A nanobody against a blue (type 1) copper domain-containing protein from Methanomicrobia

Target sequence: MVAITLTAEGMAFDTKEITVPAGSPVEMTFENRDTGVPHNFALYRDSSAAEKFFAGEVITGPKTVTYTFTAPSGKGRFFFRCDVHPKMMTGAFVTT

Starting nanobody, numbered sequentially along the chain: EVQLQESGGGLVQAGGSLRLSCAASGRTESIDMMGWFRQAPGKEREFVAEIDVDDGSTYYADSVKGRFTISRDNAKNTVYLQMNSLKPEDTAVYYCAALTFLVGLTMYWGQGTQVTVSS

Predicted starting complex, target first:
Amino acid sequence: MVAITLTAEGMAFDTKEITVPAGSPVEMTFENRDTGVPHNFALYRDSSAAEKFFAGEVITGPKTVTYTFTAPSGKGRFFFRCDVHPKMMTGAFVTT
Amino acid sequence: EVQLQESGGGLVQAGGSLRLSCAASGRTESIDMMGWFRQAPGKEREFVAEIDVDDGSTYYADSVKGRFTISRDNAKNTVYLQMNSLKPEDTAVYYCAALTFLVGLTMYWGQGTQVTVSS
């Protein structure tokens, strides 16, 4: 199991890239520091968001939750975003 | 420096519809997103829907997706929440919200309007 953290603050994630082993079980601690602002973490095959791997519960800050999911099984570069603010809050989810 | 005024709440039977309105005034040019939240008795305020004032992109909480529609009038500064297929669990005070982030991150709230869905 891979333990990672992700923080949303100022309408931004604290990283642009997350790297984990392909197919690994992930435990993500997601901290939303933006008081009154809804955020989540969601994982897709690419920026079209047509193929969803995971979408976390939307939480209104300040709040911390734990998301659990399985990383995509194939090695590659995937797309993550905040579903509520998809233009501003995106990044790459890399499996090795 | 943004003021929000909601209207349209009331009592409705399950399966019914209501349309909420929210008018923004003050420094409205700084608003980047507008939206709706709700708070049921004994619960925390929760996100319902949000619209980007620039391109009209929308997002909905899973619990309302397919039943509620957020929209914005062409003159802007007013957003609507069309609530269809209402359920008793939709009963809450509904708050309009406006978000600024390009000039500094601030969330503005309206006073709230009560929506009660009876079975």

All structures and binding effects described here came from computation rather than experiment.

1. The first mutant, D52G+D54K, changed two aspartates in the nanobody's CDR2. Asp52 had formed a salt bridge with target Lys87, while Asp54 had no lasting contact. The pair was predicted to destabilize the complex, and the starting sequence remained the working design. The mutant could not be placed reliably on the target. Removing a partner of Lys87 while adding a positive charge nearby probably weakened the attraction to that lysine.

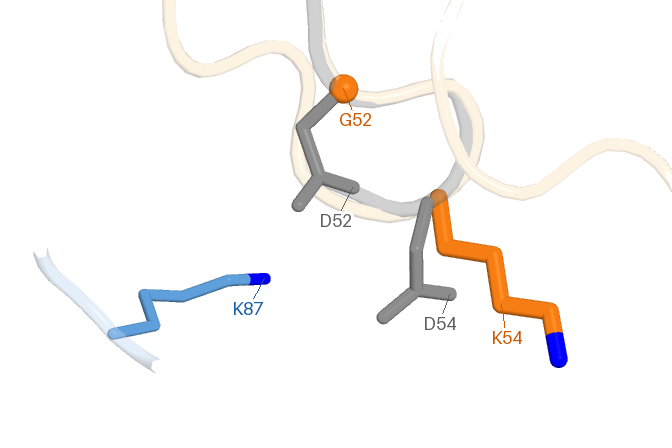
D52G+D54K overlaid on the earlier pose near target Lys87, with old side chains gray, new ones orange and target residues blue. The close-ups each come from a single predicted structure, whose polar contacts are dashed; the text follows the consensus of the predictions, so the two can differ.

2. Y59R replaced a CDR2 tyrosine that lay against target Val58, Asp83 and Val84. Binding was predicted to diminish, and the mutation was dropped. No dependable binding mode emerged. Arginine might have paired with Asp83, but the two valines seem better served by a ring than by a flexible, charged chain.

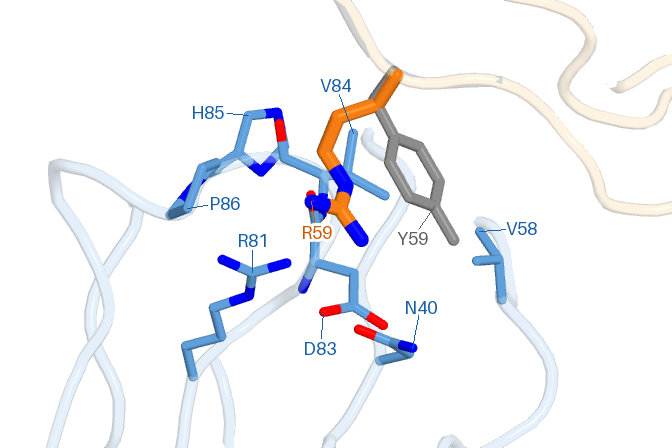
Y59R overlaid on the earlier pose, among target Val58, Arg81, Asp83 and Val84.

3. In CDR1, M33Y altered a methionine that touched target His85. This mutation was predicted to stabilize the complex greatly, and it entered the working design. Tyr33 kept the histidine contact and also reached target Met11. A broad, rigid ring spanning both residues probably covered more surface, and aromatic rings sit well against both imidazole and methionine sulfur.

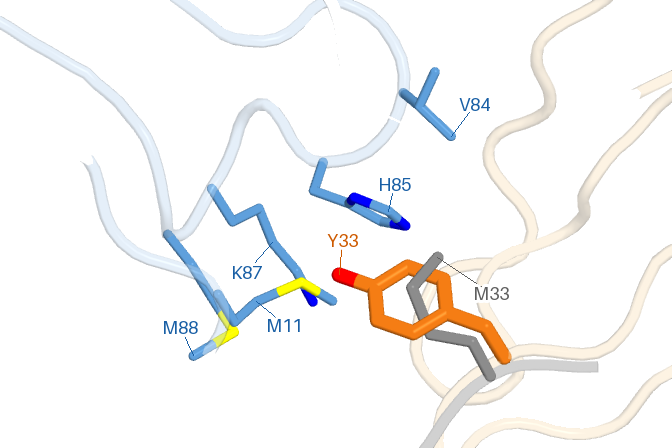
M33Y with target Met11, His85 and Met88.

4. Y59V put a small, branched side chain in place of the tyrosine covering target Val58, Asp83 and Val84. It was predicted to diminish binding and was not kept. Val59 still met Asp83 and Val84 but no longer reached Val58, which suggests that the position needed length as well as nonpolar character.

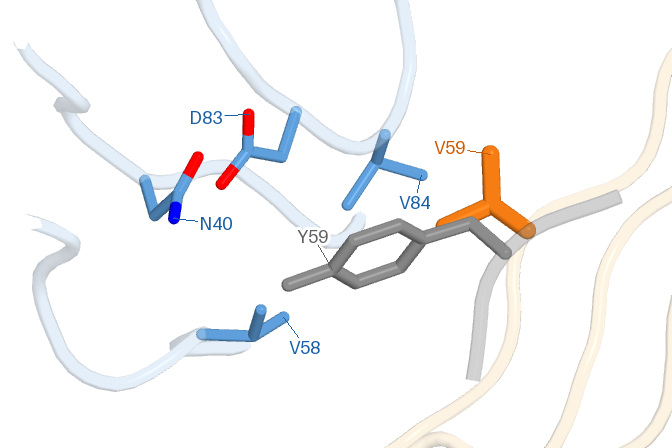
Y59V beside target Val58, Asp83 and Val84.

5. Y33M+L99D restored methionine where Tyr33 spanned target Met11 and His85, and changed CDR3 Leu99, which touched target Met11 and Val37. A large destabilization was predicted, so both were discarded. The mutant's position on the target was uncertain. Methionine had already proved less favorable than tyrosine but had still allowed a defined complex, so burying a carboxylate against nonpolar side chains likely added to the damage.

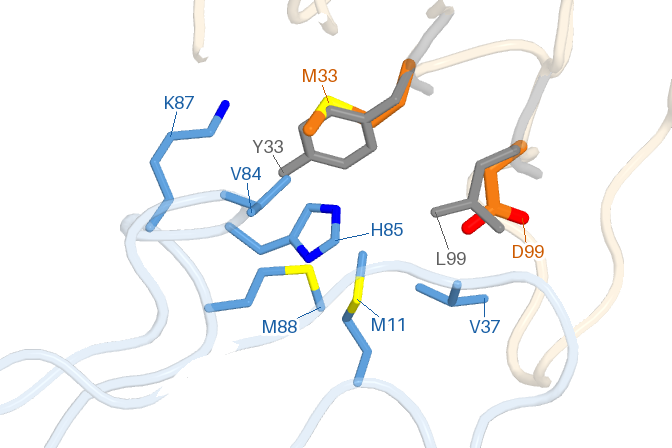
Y33M+L99D overlaid on the earlier pose, with target Met11, Val37 and His85.

6. With Y59K, lysine replaced the nanobody ring resting on target Val58, Asp83 and Val84. Binding was predicted to diminish sharply, and Tyr59 stayed. As with arginine, no reliable arrangement of the two proteins was found. Any attraction to Asp83 apparently failed to repay the loss of ring packing.

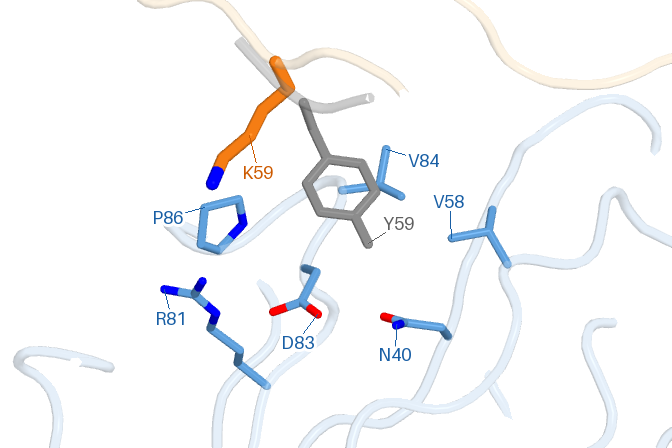
Y59K near target Val58, Arg81, Asp83 and Val84.

7. F101L+M107K changed two CDR3 residues: Phe101 contacted target Met11 and Met88, and Met107 contacted target Val37. Together they were predicted to boost binding, and both joined the working design. Leu101 held on to Met88, while Lys107 lay against target Gly36 and hydrogen-bonded to its backbone. Elsewhere, nanobody Phe47 and Glu50 lost touch with target Val84, as did nanobody Trp109 with Gly36. The new hydrogen bond may have helped anchor the loop, but neither mutation was tested alone.

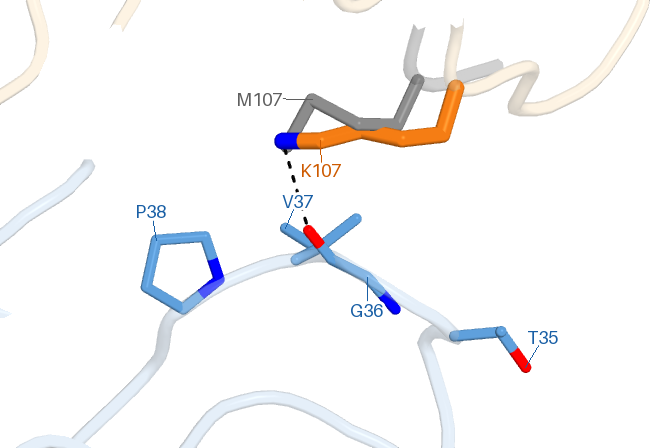
M107K with target Thr35, Gly36, Val37 and Pro38.

8. Y59F+V103R removed the hydroxyl from the ring on target Val58, Asp83 and Val84, and replaced a CDR3 valine that had no persistent contact. The combination was predicted to stabilize the complex and was carried forward. Phe59 touched the same residues as tyrosine had, and Arg103 did not settle against the target. The contacts did not explain the gain, which could have come from either mutation.

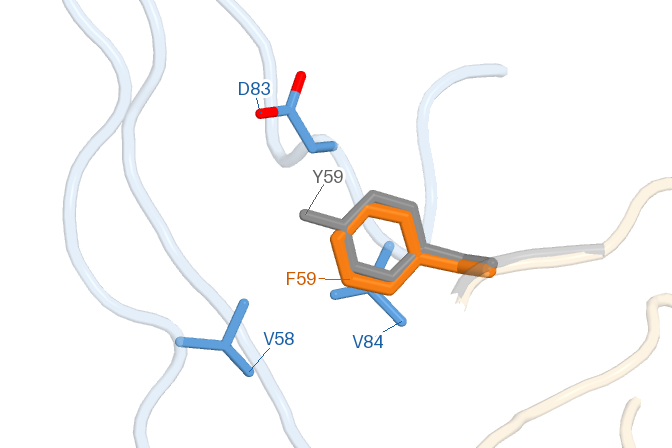
Y59F against target Val58, Asp83 and Val84.

9. L99V+L101Y shortened one CDR3 leucine and enlarged another. In the working design as now modelled, Leu99 touched target Val37, and Leu101 touched target Met11 and Met88. The prediction was a strongly destabilized complex, and both leucines were retained. No well-defined binding mode remained. Valine may have been too short, or tyrosine too bulky and polar beside the methionines; the two effects could not be separated.

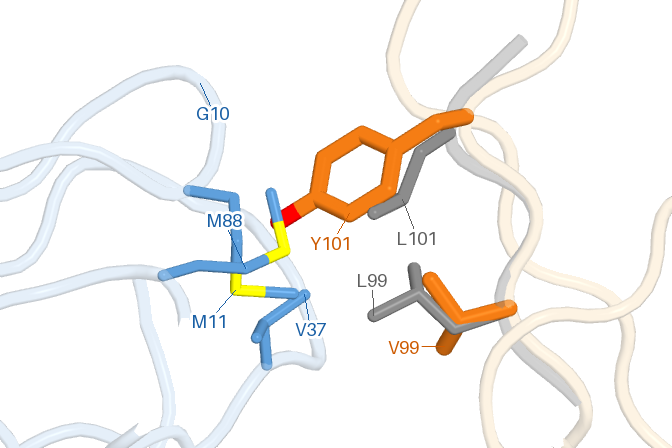
L99V+L101Y overlaid on the earlier pose, with target Met11, Val37 and Met88.

10. L101N exchanged the leucine on target Met11 and Met88 for a polar residue of similar size. It was predicted to diminish binding and was set aside. Asn101 made no sustained contact with the target. An amide gains little from methionine side chains and is costly to strip of water, so this site probably called for a nonpolar partner.

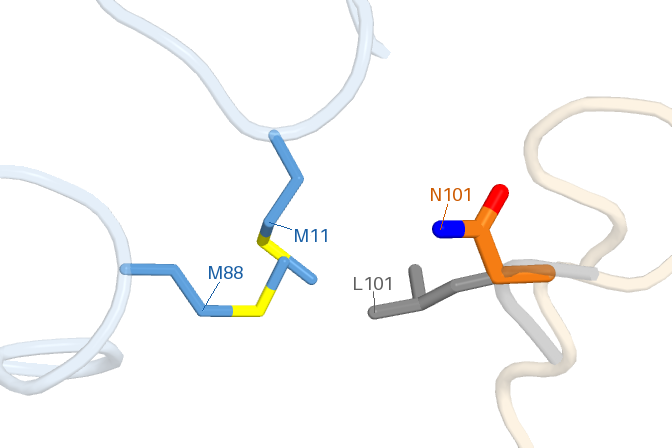
L101N beside target Met11 and Met88.

11. Y33R+D55S altered the CDR1 ring on target Met11 and His85, along with CDR2 Asp55, which formed a salt bridge with target Lys87. Predicted binding was greatly diminished, leaving the working design unchanged. The mutant could not be positioned with any certainty. Lost aromatic packing and a more positive surface facing Lys87 were both plausible causes.

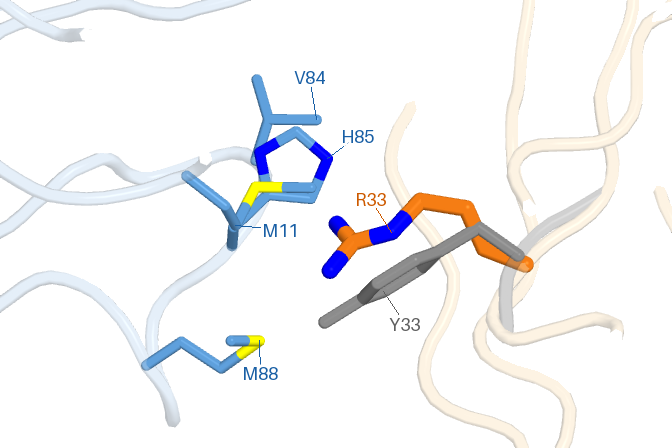
Y33R overlaid on the earlier pose, with target Met11, His85 and Met88.

12. In F59N+L99I, asparagine replaced the ring on target Val58, Asp83 and Val84, and isoleucine replaced the leucine on target Val37. These mutations were predicted to destabilize the complex severely, and neither was adopted. The binding geometry was unresolved. A small amide would cover the valines poorly, in line with earlier results at position 59, though the altered branching at 99 may also have mattered.

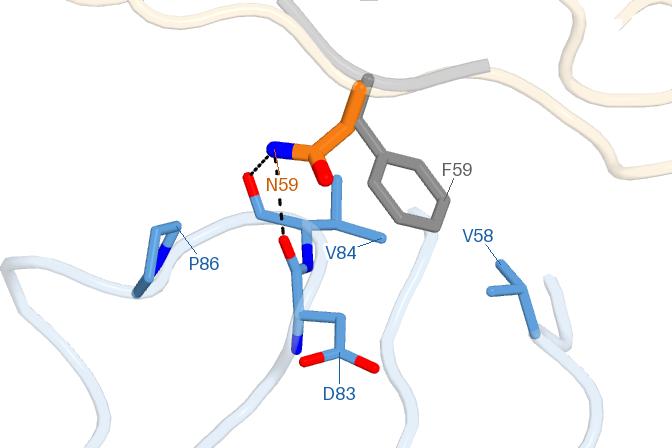
F59N near target Val58, Asp83 and Val84.

13. D55G+F59D changed both the CDR2 aspartate paired with target Lys87 and the phenylalanine over target Val58, Asp83 and Val84. Binding was predicted to diminish substantially, and the mutant was rejected. It had no trustworthy placement on the target. Glycine could not form the salt bridge, and Asp59 would have brought a negative charge up to Asp83 and the valines, so both likely contributed.

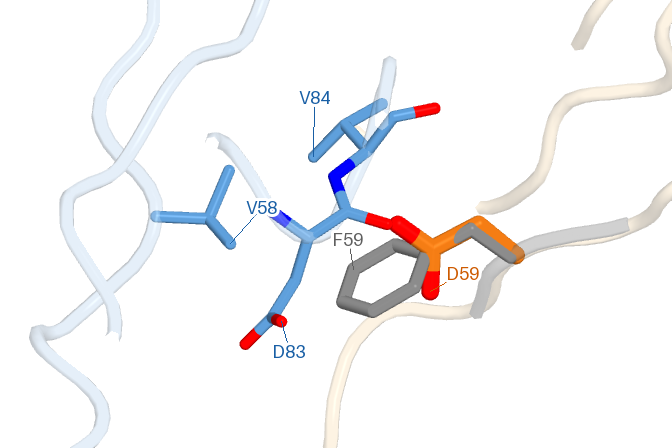
F59D overlaid on the earlier pose, with target Val58, Asp83 and Val84.

14. L99I+L101P replaced the CDR3 leucines that met target Val37 and the Met11/Met88 pair, respectively. The complex was predicted to be heavily destabilized, so the working design stood. Ile99 contacted Met11 instead of Val37, and Pro101 only grazed Met88. Proline offers little reach and constrains the backbone, so it may have reshaped the loop, but the shift at position 99 could share the blame.

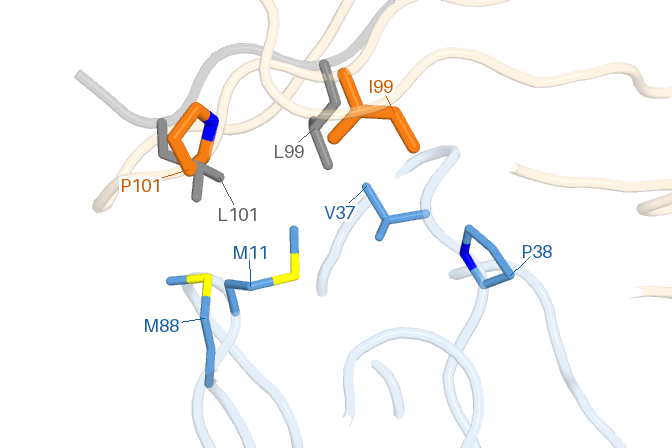
L99I+L101P with target Met11, Val37, Pro38 and Met88.

15. E50Q+L105F neutralized CDR2 Glu50, which hydrogen-bonded to target His85, and enlarged CDR3 Leu105, which lay against target Gly10, Met11 and Asp34. This mutant was predicted to diminish binding markedly and was not retained. Gln50 still bonded to His85 and added a hydrogen bond to the target's Val84 backbone, while Phe105 kept Gly10 and Met11 but lost Asp34. The contacts alone hardly accounted for so large an effect. A carboxylate may be the stronger partner for the histidine, or the ring may have fitted less well than leucine.

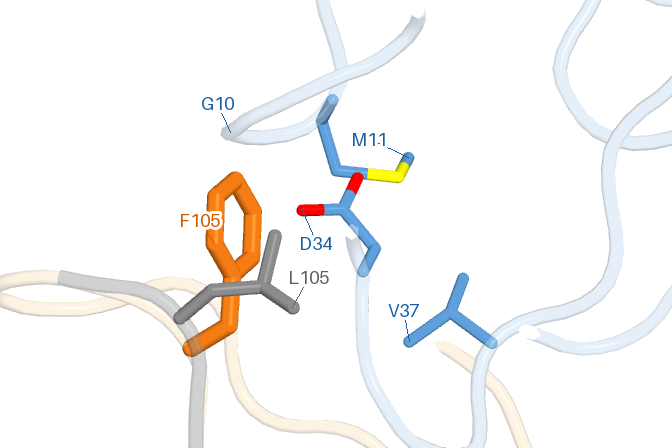
L105F beside target Gly10, Met11, Asp34 and Val37.

16. D55M+L99F changed the aspartate bridging to target Lys87 and the leucine on target Val37. It was predicted to destabilize the complex considerably and was discarded. Met55 rested against Lys87 without a charge pair, and Phe99 touched both Met11 and Val37. Nanobody Lys107 moved its hydrogen bond from the target's Gly36 backbone to that of Thr35 and gained contact with Val37. Nanobody Leu105 lost target Met11, and framework Phe37 lost target Thr60. The larger ring may have displaced its neighbors, compounding the loss of the salt bridge.

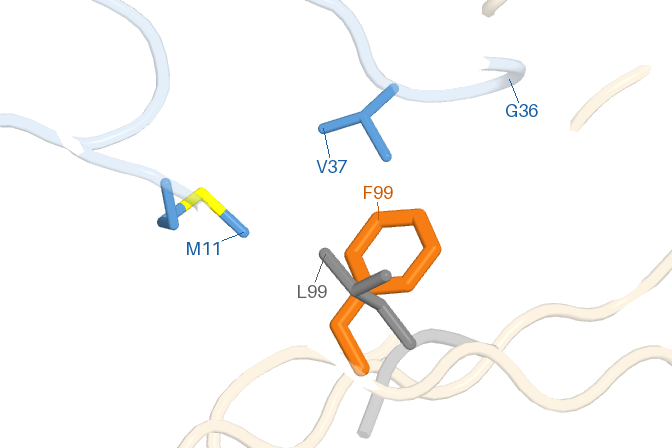
L99F with target Met11, Gly36 and Val37.

The best design overall was the one reached with mutant 8, carrying M33Y+Y59F+F101L+V103R+M107K. It was predicted to form a much more stable complex than the starting nanobody, with a confidently modelled interface.

Final sequence: EVQLQESGGGLVQAGGSLRLSCAASGRTESIDYMGWFRQAPGKEREFVAEIDVDDGSTFYADSVKGRFTISRDNAKNTVYLQMNSLKPEDTAVYYCAALTLLRGLTKYWGQGTQVTVSS

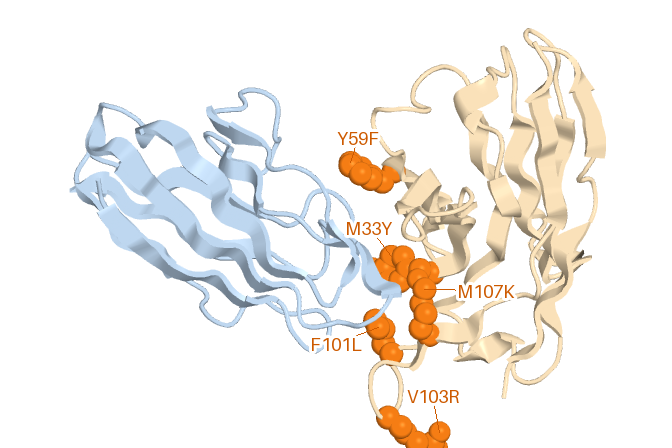
The whole final complex, with the target pale blue, the nanobody pale orange and side chains that differ from the start as orange spheres.

For this target, the predictions favored well-fitted nonpolar side chains supported by a few polar anchors. They favored aromatic rings at two nanobody positions: tyrosine at 33, spanning target Met11 and His85, and phenylalanine or tyrosine at 59, covering target Val58, Asp83 and Val84. In CDR3, the best design used leucines at 99 against target Val37, at 101 against Met11 and Met88, and at 105 against Gly10, Met11 and Asp34. Framework Phe37 and Phe47, never varied, flanked target Pro38.

The polar anchors were nanobody Glu50 with target His85, Asp55 with Lys87, and Lys107 with the Gly36 backbone, although none was tested in isolation. Single mutations argued against positive or short side chains at 59 and a polar amide at 101. Paired mutations, with less certain attribution, argued against charge at 33 or 99, reshaping Leu99 or Leu105, proline or tyrosine at 101, and removing the acidic residues facing His85 and Lys87.